The target is the protein component of ribonuclease P, the enzyme that trims the 5′ ends of precursor tRNAs, from a Flavobacteriales bacterium. The site spans a helix, an adjoining sheet and several lysine-bearing loops, and an 89-residue minibinder lies across it, mainly through its second helix. All structures and binding outcomes described here come from computation, not measurement.

Target sequence: MELNYVFPKSEKLTHQKLFDVLFKTGNRAFQYPVLAIWSYADLQHDVRAQIGFSAPKKHFKKAHDRNRIKRWIRESYRTQSGDLKNTLLQKNKQIVIHFITVKNDNISFDLIQPKIKLLLNEITEQVMNAE

Starting binder: MSEEDRRRLQRLLERFERAARKLKDQELVLILVIIYLGAKQNPDRIPELMRELNELEREAREEGNPDEVEAIRELKRFLRVYREIVRRQ

Predicted starting complex, target first:
């Protein structure tokens, strides 16, 4: 999964733009081992947020493991994104979020679920404080 | 932390950033940045993160990717110095 849709003006999304998001003032939230990068987007009218996932192949050599992590993140998002979506609706904004996770020997749904909640809270605060 | 420590860490971070900007593999860049953020969030993770960096470096050497080797080595240097400084506090 490429990060192009988090950066909709993909004029060859360069490492420079990615690096600026990650190191400077980019729209991001981080709860080890999960990073979330987000940006405002133009989506279908009834869609407040769209999400994507990456589990790098260098860390997760087996597709089963990558798919399991993606499932855990998607489920955690589905059940915990209500406050974010309400905030986006109130602000009349739409976003895309890309979640990236790295290797963690103890990774499990019980670890991921609360991390996703914290990430969504951080993003919600950033959206509330924007403008 | 002392002003000398802060300057030392800043120089090492700039070296890492410069090396990482040369990389073509976006997944590796994301991995290295997440390792950096993880170490900053909790320095007690650094031994675990260093083991991961050692494995990544071995793979980069085997694949003949000198830019990757360089970026990984710069991050390892940053983490070693960062841990040293934090433990003195």
């Amino acid at each position: 999964m490429e990060l192009n849709y988090v950066f909709p003006k993909s004029e060859k999304l360069t490492h420079q733009k990615l690096f600026d998001v990650l190191f400077k003032t980019g729209n991001r939230a981080f709860q080890y081992p999960v990073l979330a990068i987000w940006s405002y987007a133009d989506l279908q009218h009834d869609v407040r947020a769209q999400i994507g996932f990456s589990a790098p192949k260098k860390h997760f050599k087996k597709a089963h493991d990558r798919n399991r992590i993606k499932r855990w993140i998607r489920e955690s998002y589905r059940t915990q994104s209500g406050d974010l979506k309400n905030t986006l609706l109130q602000k009349n904004k739409q976003i895309v979020i890309h979640f990236i996770t790295v290797k963690n020997d103890n990774i499990s749904f019980d670890l991921i679920q609360p991390k996703i909640k914290l990430l969504l809270n951080e993003i919600t605060e950033q959206v509330m404080n924007a403008e | 932390m002392s002003e000398e420590d802060r300057r030392r860490l800043q120089r090492l971070l700039e070296r890492f950033e410069r090396a990482a900007r040369k990389l073509k593999d976006q997944e590796l860049v994301l991995i290295l940045v997440i390792i950096y953020l993880g170490a900053k969030q909790n320095p007690d993770r650094i031994p675990e993160l260093m083991r991961e960096l050692n494995e990544l470096e071995r793979e980069a050497r085997e694949e003949g990717n000198p830019d990757e080797v360089e970026a990984i080595r710069e991050l390892k240097r940053f983490l070693r110095v960062y841990r040293e400084i934090v433990r003195r506090q």

The first mutant carries L23→F and L37→G. Binder L23, in a loop, grazes target H15, and L37 in helix 2 rests on target F30. Computationally, it binds comparably to the starting design, which is retained. The new phenylalanine makes a backbone hydrogen bond to target H15. Target F30 loses most of its contact with binder positions 34, 37 and 41 but picks up V33, so gains and losses may cancel.

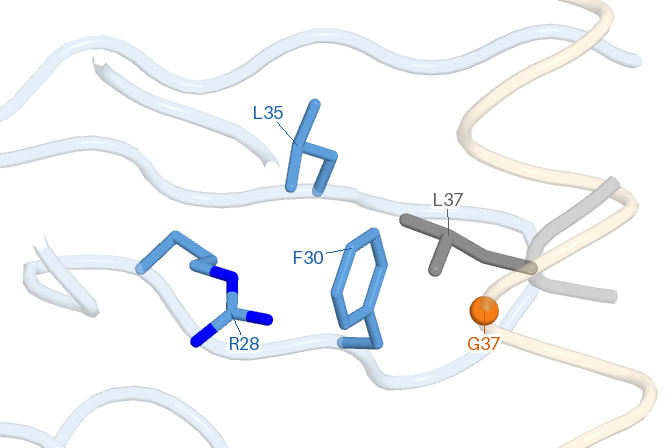
L37→G near target R28, F30 and L35, with the old side chain gray, the new residue orange and the target's residues blue. The close-ups each come from a single predicted structure, whose polar contacts are dashed; only those that persist from model to model count as bonds in the text.

Next come Q41→S and R45→W. Binder Q41 lies against target F30 and hydrogen-bonds to the backbone of Y32, while binder R45 sits on target Y32, near the like-charged K115. With these changes, affinity will probably stay put, and neither is kept. The serine hydrogen-bonds to target R28 and the tryptophan covers F30 and Y32, perhaps offsetting the hold that binder I34 and L37 lose on target F30.

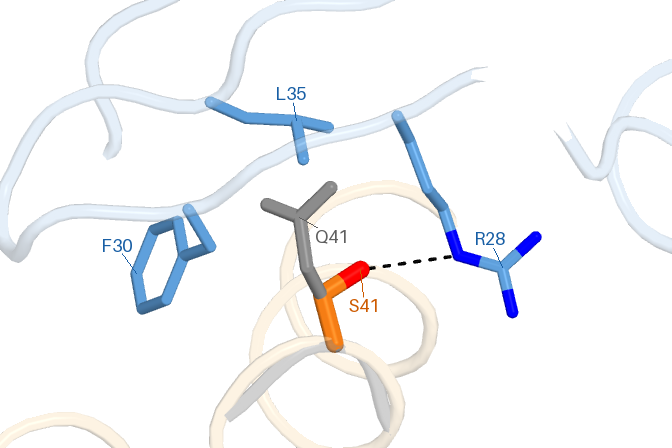
Q41→S near target R28, F30 and L35, with the old binder laid onto the new pose.

Q26→K and E52→H alter helices 2 and 3. Binder Q26 brushes target L13 and H15, and binder E52 both touches and hydrogen-bonds to target H59. Owing to this pair, the modelled complex strengthens, and the mutant becomes the best design so far. The lysine hydrogen-bonds to the backbone of target L13 and lays its long chain on L18, while the histidine still meets target H59 without the hydrogen bond. The lysine's reach is a plausible cause, though it is not tested alone.

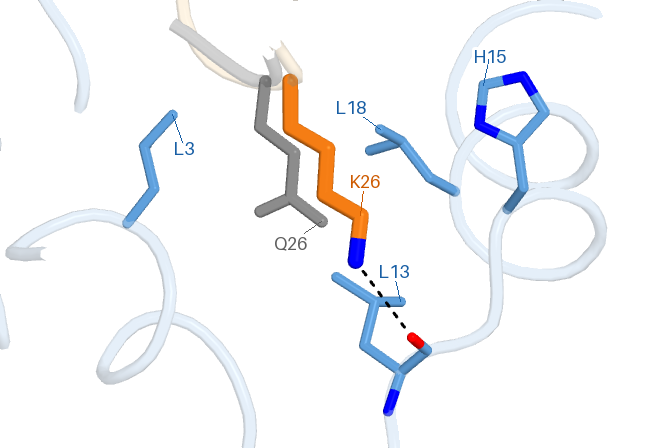
Q26→K beside target L3, L13, H15 and L18.

The following mutant combines R21→F with L37→I. Binder R21 in helix 1 rests on target F19 and makes a backbone hydrogen bond to H15, and binder L37 lies on target R28 and F30. Set against the best design so far, the mutant is predicted to bind more weakly and is dropped. The phenylalanine spreads over target H15, Q16 and F19 without that hydrogen bond, and the isoleucine keeps the leucine's partners. Binder I31 and I34 lose target V102 and Y32 respectively, which may outweigh new contacts at the edges.

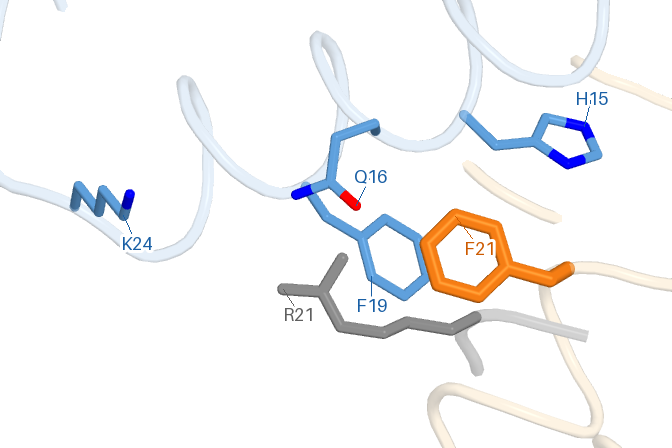
R21→F among target H15, Q16, F19 and K24.

I34→N and R51→S come next. Binder I34, midway along helix 2, sits among target F30, Y32, L35, I100 and V102, and binder R51 forms a salt bridge with target D105. With both changes, the binder's modelled grip is worse, so they are discarded. The asparagine finds the backbone of target P33 but keeps only F30 and V102 of the old partners, and the serine holds nothing. Burying an amide among hydrophobic groups is probably costly, as may be losing the salt bridge and another between binder D25 and target K58.

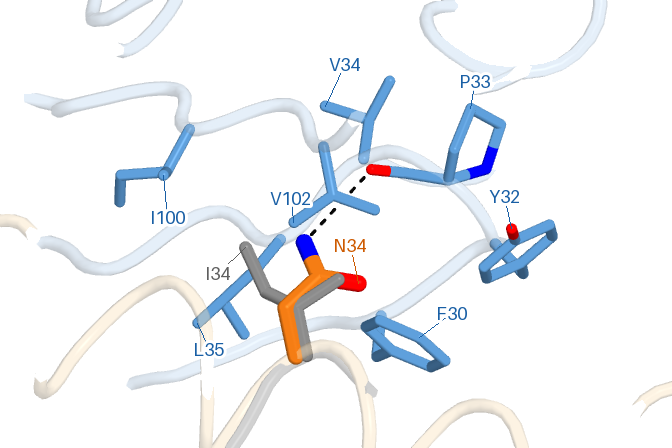
I34→N with target F30, Y32, P33, L35, I100 and V102.

Another mutant joins I34→V, Q41→W and E48→K. Binder I34 fills the same hydrophobic patch, Q41 touches target F30, and E48 lies near the like-charged target D105. Computationally, it compares very unfavorably with the best design so far and is set aside. The tryptophan reaches target F30 and Y32 and the lysine pairs with D105, both apparently helpful. However, the shorter valine no longer reaches target Y32 or I100, and binder D25 again loses its salt bridge. An underfilled patch is one possible explanation among three changes.

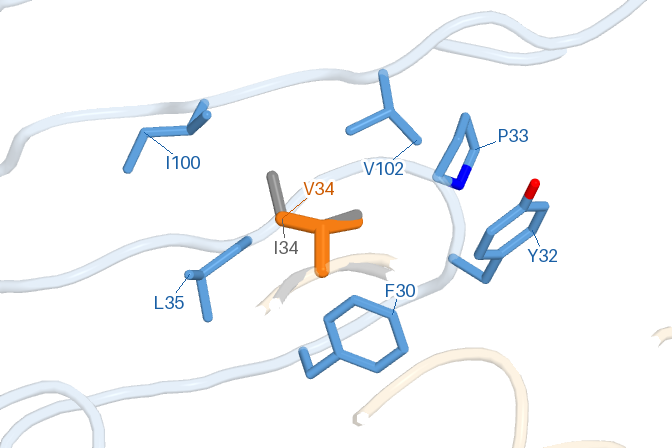
I34→V with target F30, Y32, P33, L35, I100 and V102.

L30→P and G38→A both fall in helix 2. Binder L30 contacts target L3, L22 and I100, whereas G38 only skims target F30 and Y32. With this pair, affinity will probably fall sharply, and the mutant is abandoned. No reliable pose emerges. Proline lacks the amide hydrogen that a helix needs, so disruption of the main binding helix is the likeliest reason.

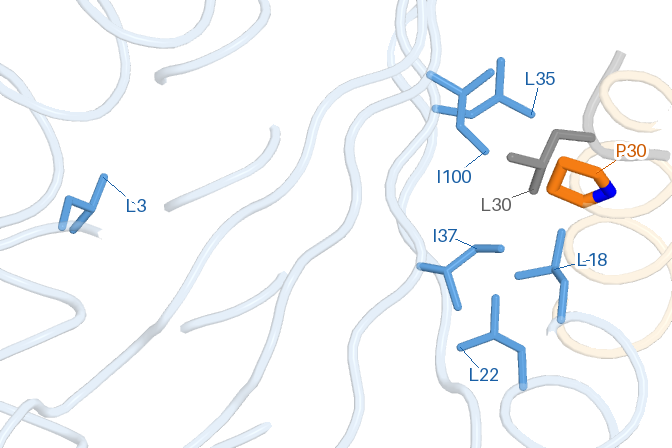
L30→P near target L3, L18, L22, L35 and I100.

The next set is L28→M, L30→A and R45→Y. Binder L28 leans on target K58, L30 meets target L3, L22 and I100, and R45 lies on target Y32 near K115. Owing to these changes, the complex is predicted to strengthen, and all three enter the best design so far. The methionine stays on target K58, the alanine lightly touches M1, L22 and I100, and the tyrosine keeps Y32 without the charge repulsion. Binder E63 also gains a salt bridge to target K58. Relieved repulsion and a closer-seated helix could each contribute.

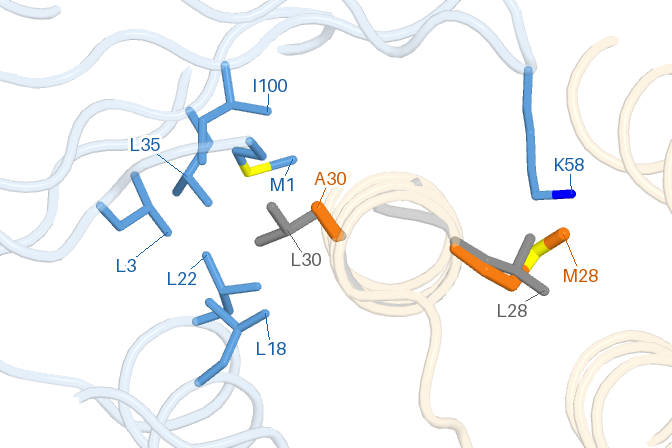
L30→A and L28→M with target M1, L3, L18, L22, K58 and I100.

D25→G and E27→K act at the start of helix 2. Binder D25, in the preceding loop, forms a salt bridge with target K58, and binder E27 rests on target P56 and hydrogen-bonds to the backbone of K57. Beside the best design so far, this mutant is predicted to bind far more weakly, and it goes no further. The glycine only grazes target H15, and the lysine finds no lasting partner. Removing two acids and adding a base probably suits this lysine-rich target loop poorly.

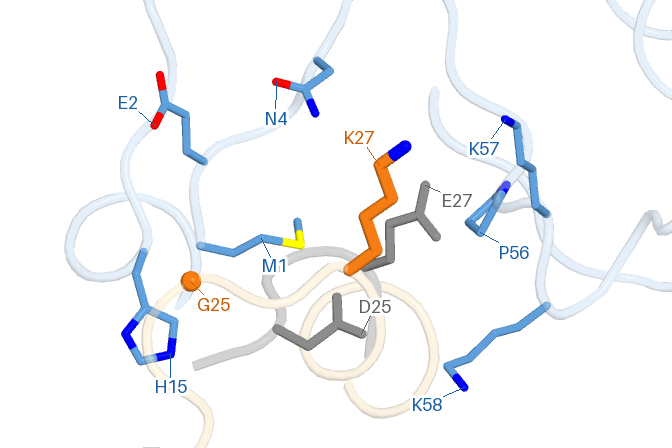
E27→K and D25→G near target H15, P56, K57 and K58.

R21→K, Y36→Q and G38→L are tried together. Binder R21 lies on target F19, Y36 has no stable target contact, and G38 skims target F30 and Y32. With these changes, the modelled grip is much worse, and none is kept. There is no dependable pose to inspect. Leucine may be too bulky so near the two target rings, although either other change could share the blame.

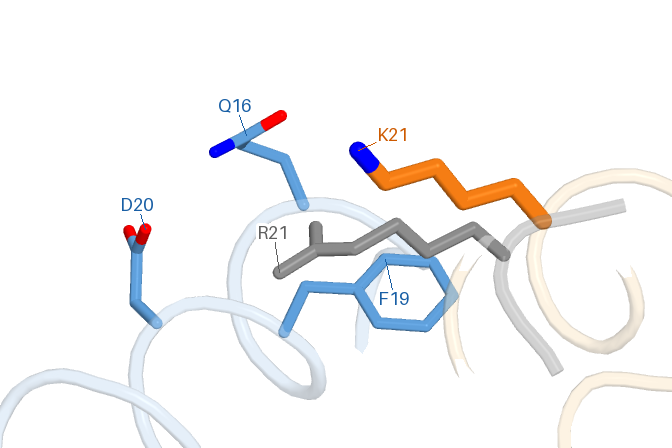
R21→K beside target Q16, F19 and D20.

The next mutant pairs R21→L with V29→L. Both old side chains contact target F19, and binder V29 also meets target L18. Computationally, it binds comparably to the best design so far, which stays in place. Binder L21 keeps target F19, L29 moves to target H15 and L18, and binder A20 loses target F19. These look like roughly even exchanges of nonpolar contact.

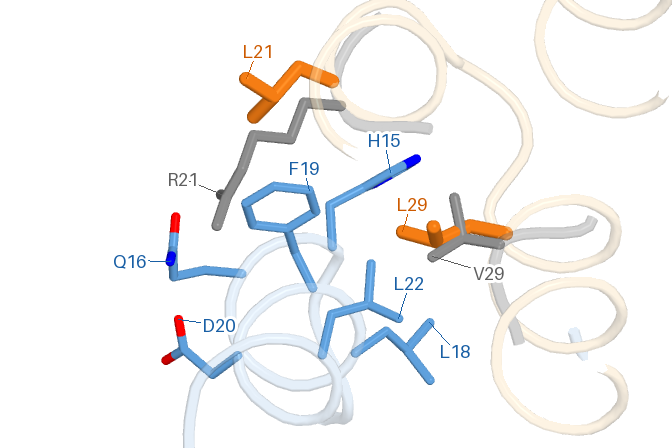
V29→L and R21→L against target H15, Q16, L18, F19 and L22.

R21→L appears again, with E48→L and L49→I. Binder R21 rests on target F19 and L49 on target Y32, while binder E48 hydrogen-bonds to target N104 and the backbone of D105. With this trio, affinity will probably drop steeply, so it is rejected. Binder L21 still touches target F19, but positions 48 and 49 retain only glancing contacts. Since R21→L was tolerated in the previous mutant, the lost hydrogen bonds and packing in helix 3 are the likelier causes.

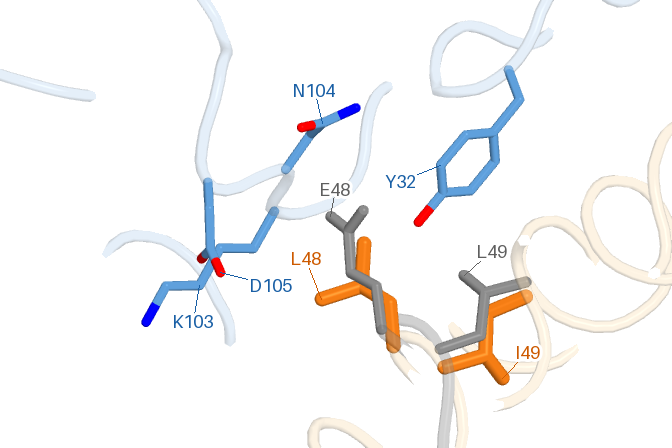
E48→L and L49→I near target Y32, K103, N104 and D105.

Q41→L and H52→E follow. Binder Q41 lies on target F30 and hydrogen-bonds to the backbones of F30 and Y32, and binder H52 now touches target K103. After these changes, the modelled complex is about as strong as before, and they are not adopted. The pose shifts, with the leucine on target R28, A29 and F30 and the glutamate hydrogen-bonded to Y32. Binder E27 gains contacts with target K57 and K58, possibly balancing packing lost along helix 2.

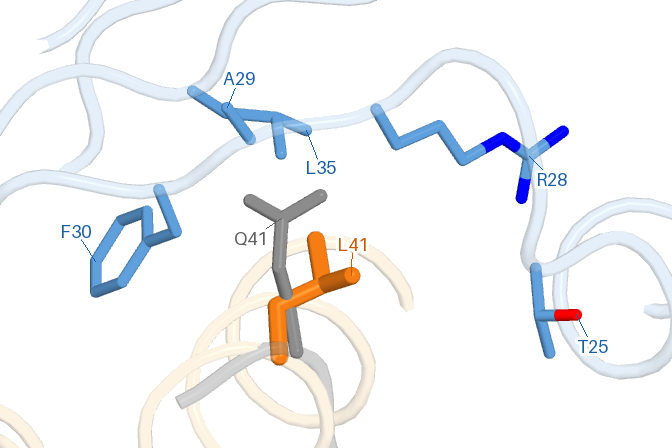
Q41→L near target R28, A29, F30 and L35, with the old binder laid onto the new pose.

A30→L, which restores the starting residue, comes with E55→L. Binder A30 lightly touches target M1, L22 and I100, and binder E55 brushes target K103. Against the best design so far, the mutant is predicted to bind more weakly and is left behind. Binder L30 only grazes target L22, L55 holds nothing, and binder R21, V29 and I31 each lose a contact. The larger side chain may unseat helix 2, though the loss of an acid near target K103 could also matter.

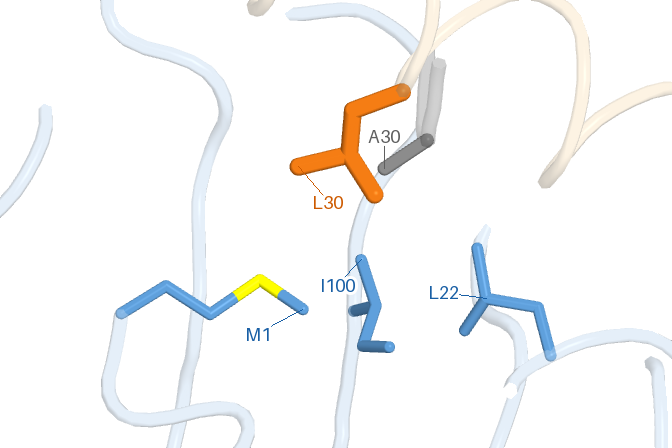
A30→L beside target M1, L22 and I100.

I35→Y is next, together with G38→A. Binder I35 has no lasting target contact, and G38 skims target F30 and Y32. With this pair, the binder's predicted grip is far better, making it the best design so far. The tyrosine lies against target Y32, H59 and V102 and hydrogen-bonds to H59 and the backbone of K103. The alanine settles on target F30 and Y32, and binder H52 gains a hydrogen bond to target D105. Both changes appear to fill unused space, and alanine also favors a helix. Its presence here further points to proline in the earlier L30→P mutant's loss of pose.

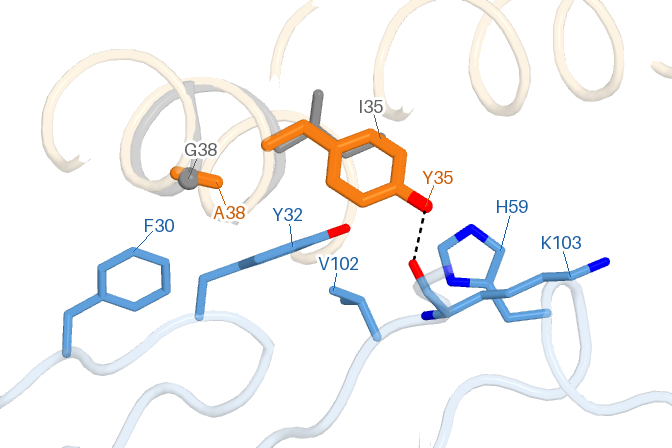
I35→Y and G38→A among target F30, Y32, H59, V102 and K103.

V33→R and E48→R introduce two arginines. Binder V33 nestles against target F19, L22 and F23, while binder E48 contacts target Y32, N104 and D105, hydrogen-bonding to Y32 and the D105 backbone. Computationally, the mutant binds far less favorably than the best design so far and is discarded. The pose shifts, binder R33 hardly meets the phenylalanines, and R48 keeps only target Y32. A charge on the hydrophobic patch and the loss of the glutamate's hydrogen bonds probably both hurt.

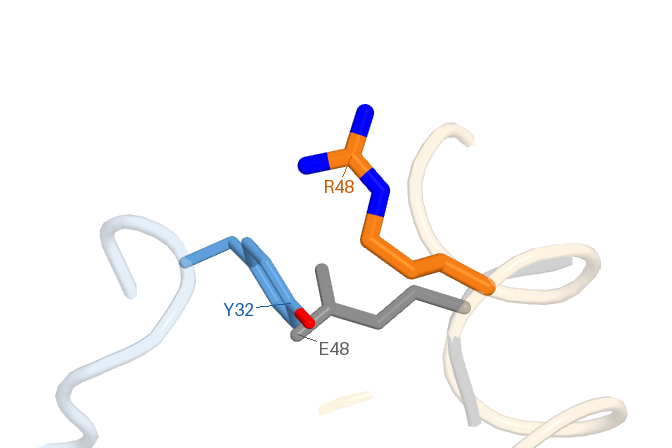
E48→R beside target Y32, with the old binder laid onto the new pose.

Y35→I, A38→G and H52→E each restore a starting residue. Binder Y35 spans target Y32, H59, V102 and K103, A38 rests on target F30 and Y32, and H52 meets target K103, N104 and D105. With these reversals, affinity will probably decrease, so they are not kept. The isoleucine loses all steady contact, the other two make only slight ones, and binder E48 loses much of its hold. This supports the value of the Y35 and A38 pair without separating their effects.

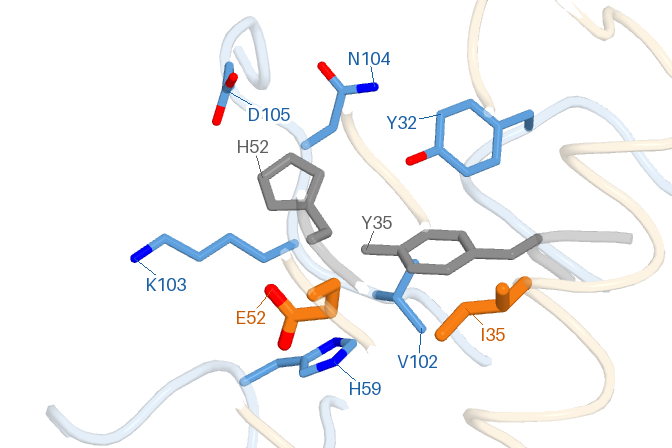
Y35→I and H52→E near target Y32, H59, V102, K103, N104 and D105.

E27→D and E68→D shorten two acids. Binder E27 contacts target P56 and the K57 backbone, and E68 in helix 4 forms a salt bridge with target K58. After both changes, the modelled complex holds about as well as before, and the best design so far stands. Binder D27 preserves both contacts, while D68 only brushes target K58. That salt bridge seems dispensable, perhaps because other binder acids serve the same lysine.

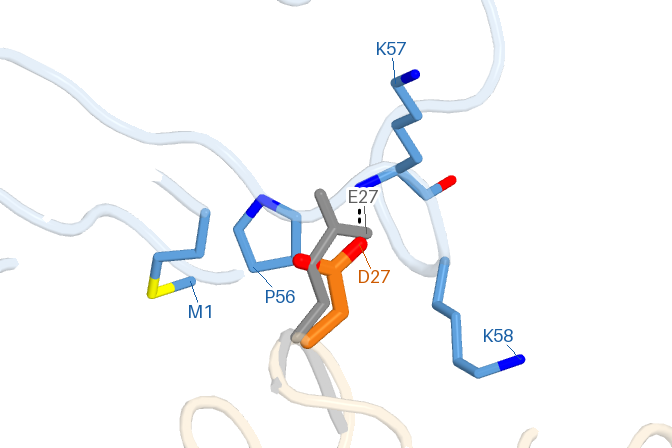
E27→D beside target M1, P56, K57 and K58.

R21→D and I31→E add two acids. Binder R21 lies on target F19 and forms a salt bridge with D20, and binder I31 sits against target P56, H59 and V102. Relative to the best design so far, the mutant is predicted to bind much more weakly and is dropped. The aspartate loses both partners, and the glutamate hydrogen-bonds to target H59 but remains between P56 and V102. Burying that charge is probably costly, as may be placing an acid near target D20 and losing binder D25's salt bridge.

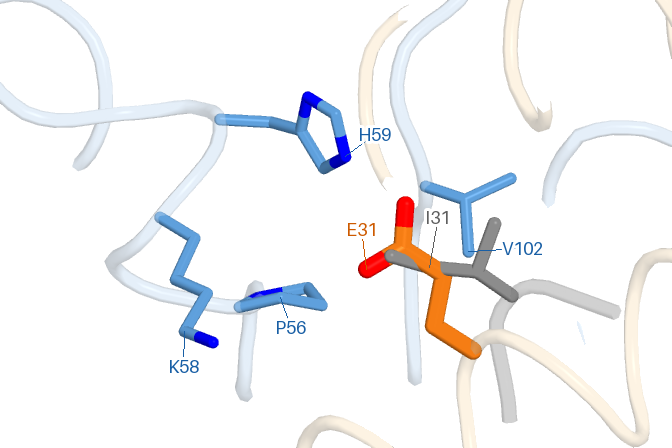
I31→E among target P56, K58, H59 and V102.

The best design overall carries Q26→K, L28→M, L30→A, I35→Y, G38→A, R45→Y and E52→H. It is predicted to bind far better than the starting design, with a confidently modelled interface.

Final binder: MSEEDRRRLQRLLERFERAARKLKDKEMVAILVIYYLAAKQNPDYIPELMRHLNELEREAREEGNPDEVEAIRELKRFLRVYREIVRRQ

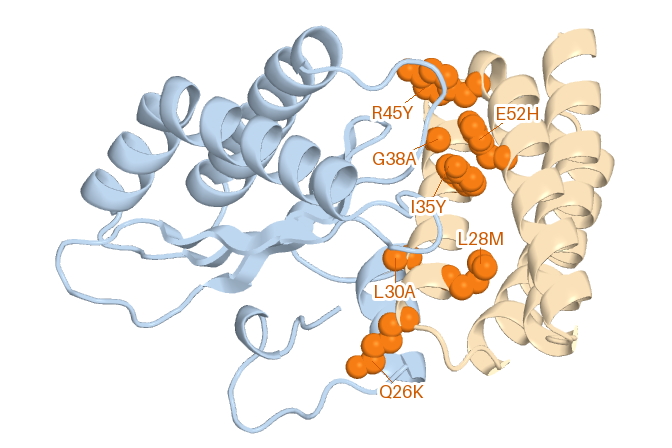
The whole final complex, with the target pale blue, the binder pale orange and side chains that differ from the start as orange spheres.

Although every mutant combines changes, the predictions consistently favor an unbroken helix 2 with a closely fitted hydrophobic face. That means binder I31 against target P56 and V102, V33 against target F19, L22 and F23, and a full-sized isoleucine at 34 against target F30, L35, I100 and V102. They favor small alanines at binder positions 30 and 38, and a tyrosine at 35 that both packs and hydrogen-bonds near target H59 and K103.

Around this core, the predictions favor acids at binder positions 25 and 27 facing the target's K57–K58 loop, and glutamate at 48 for hydrogen bonds, despite the nearby target D105. Binder K26 against target L18, and Y45 and L49 against target Y32, accompany the best results, while position 41 appears more forgiving. The changes to avoid, on these predictions, are proline in helix 2, bulk at 38, polar or charged side chains at 31, 33 and 34, and removal of the acids at 25, 27 and 48.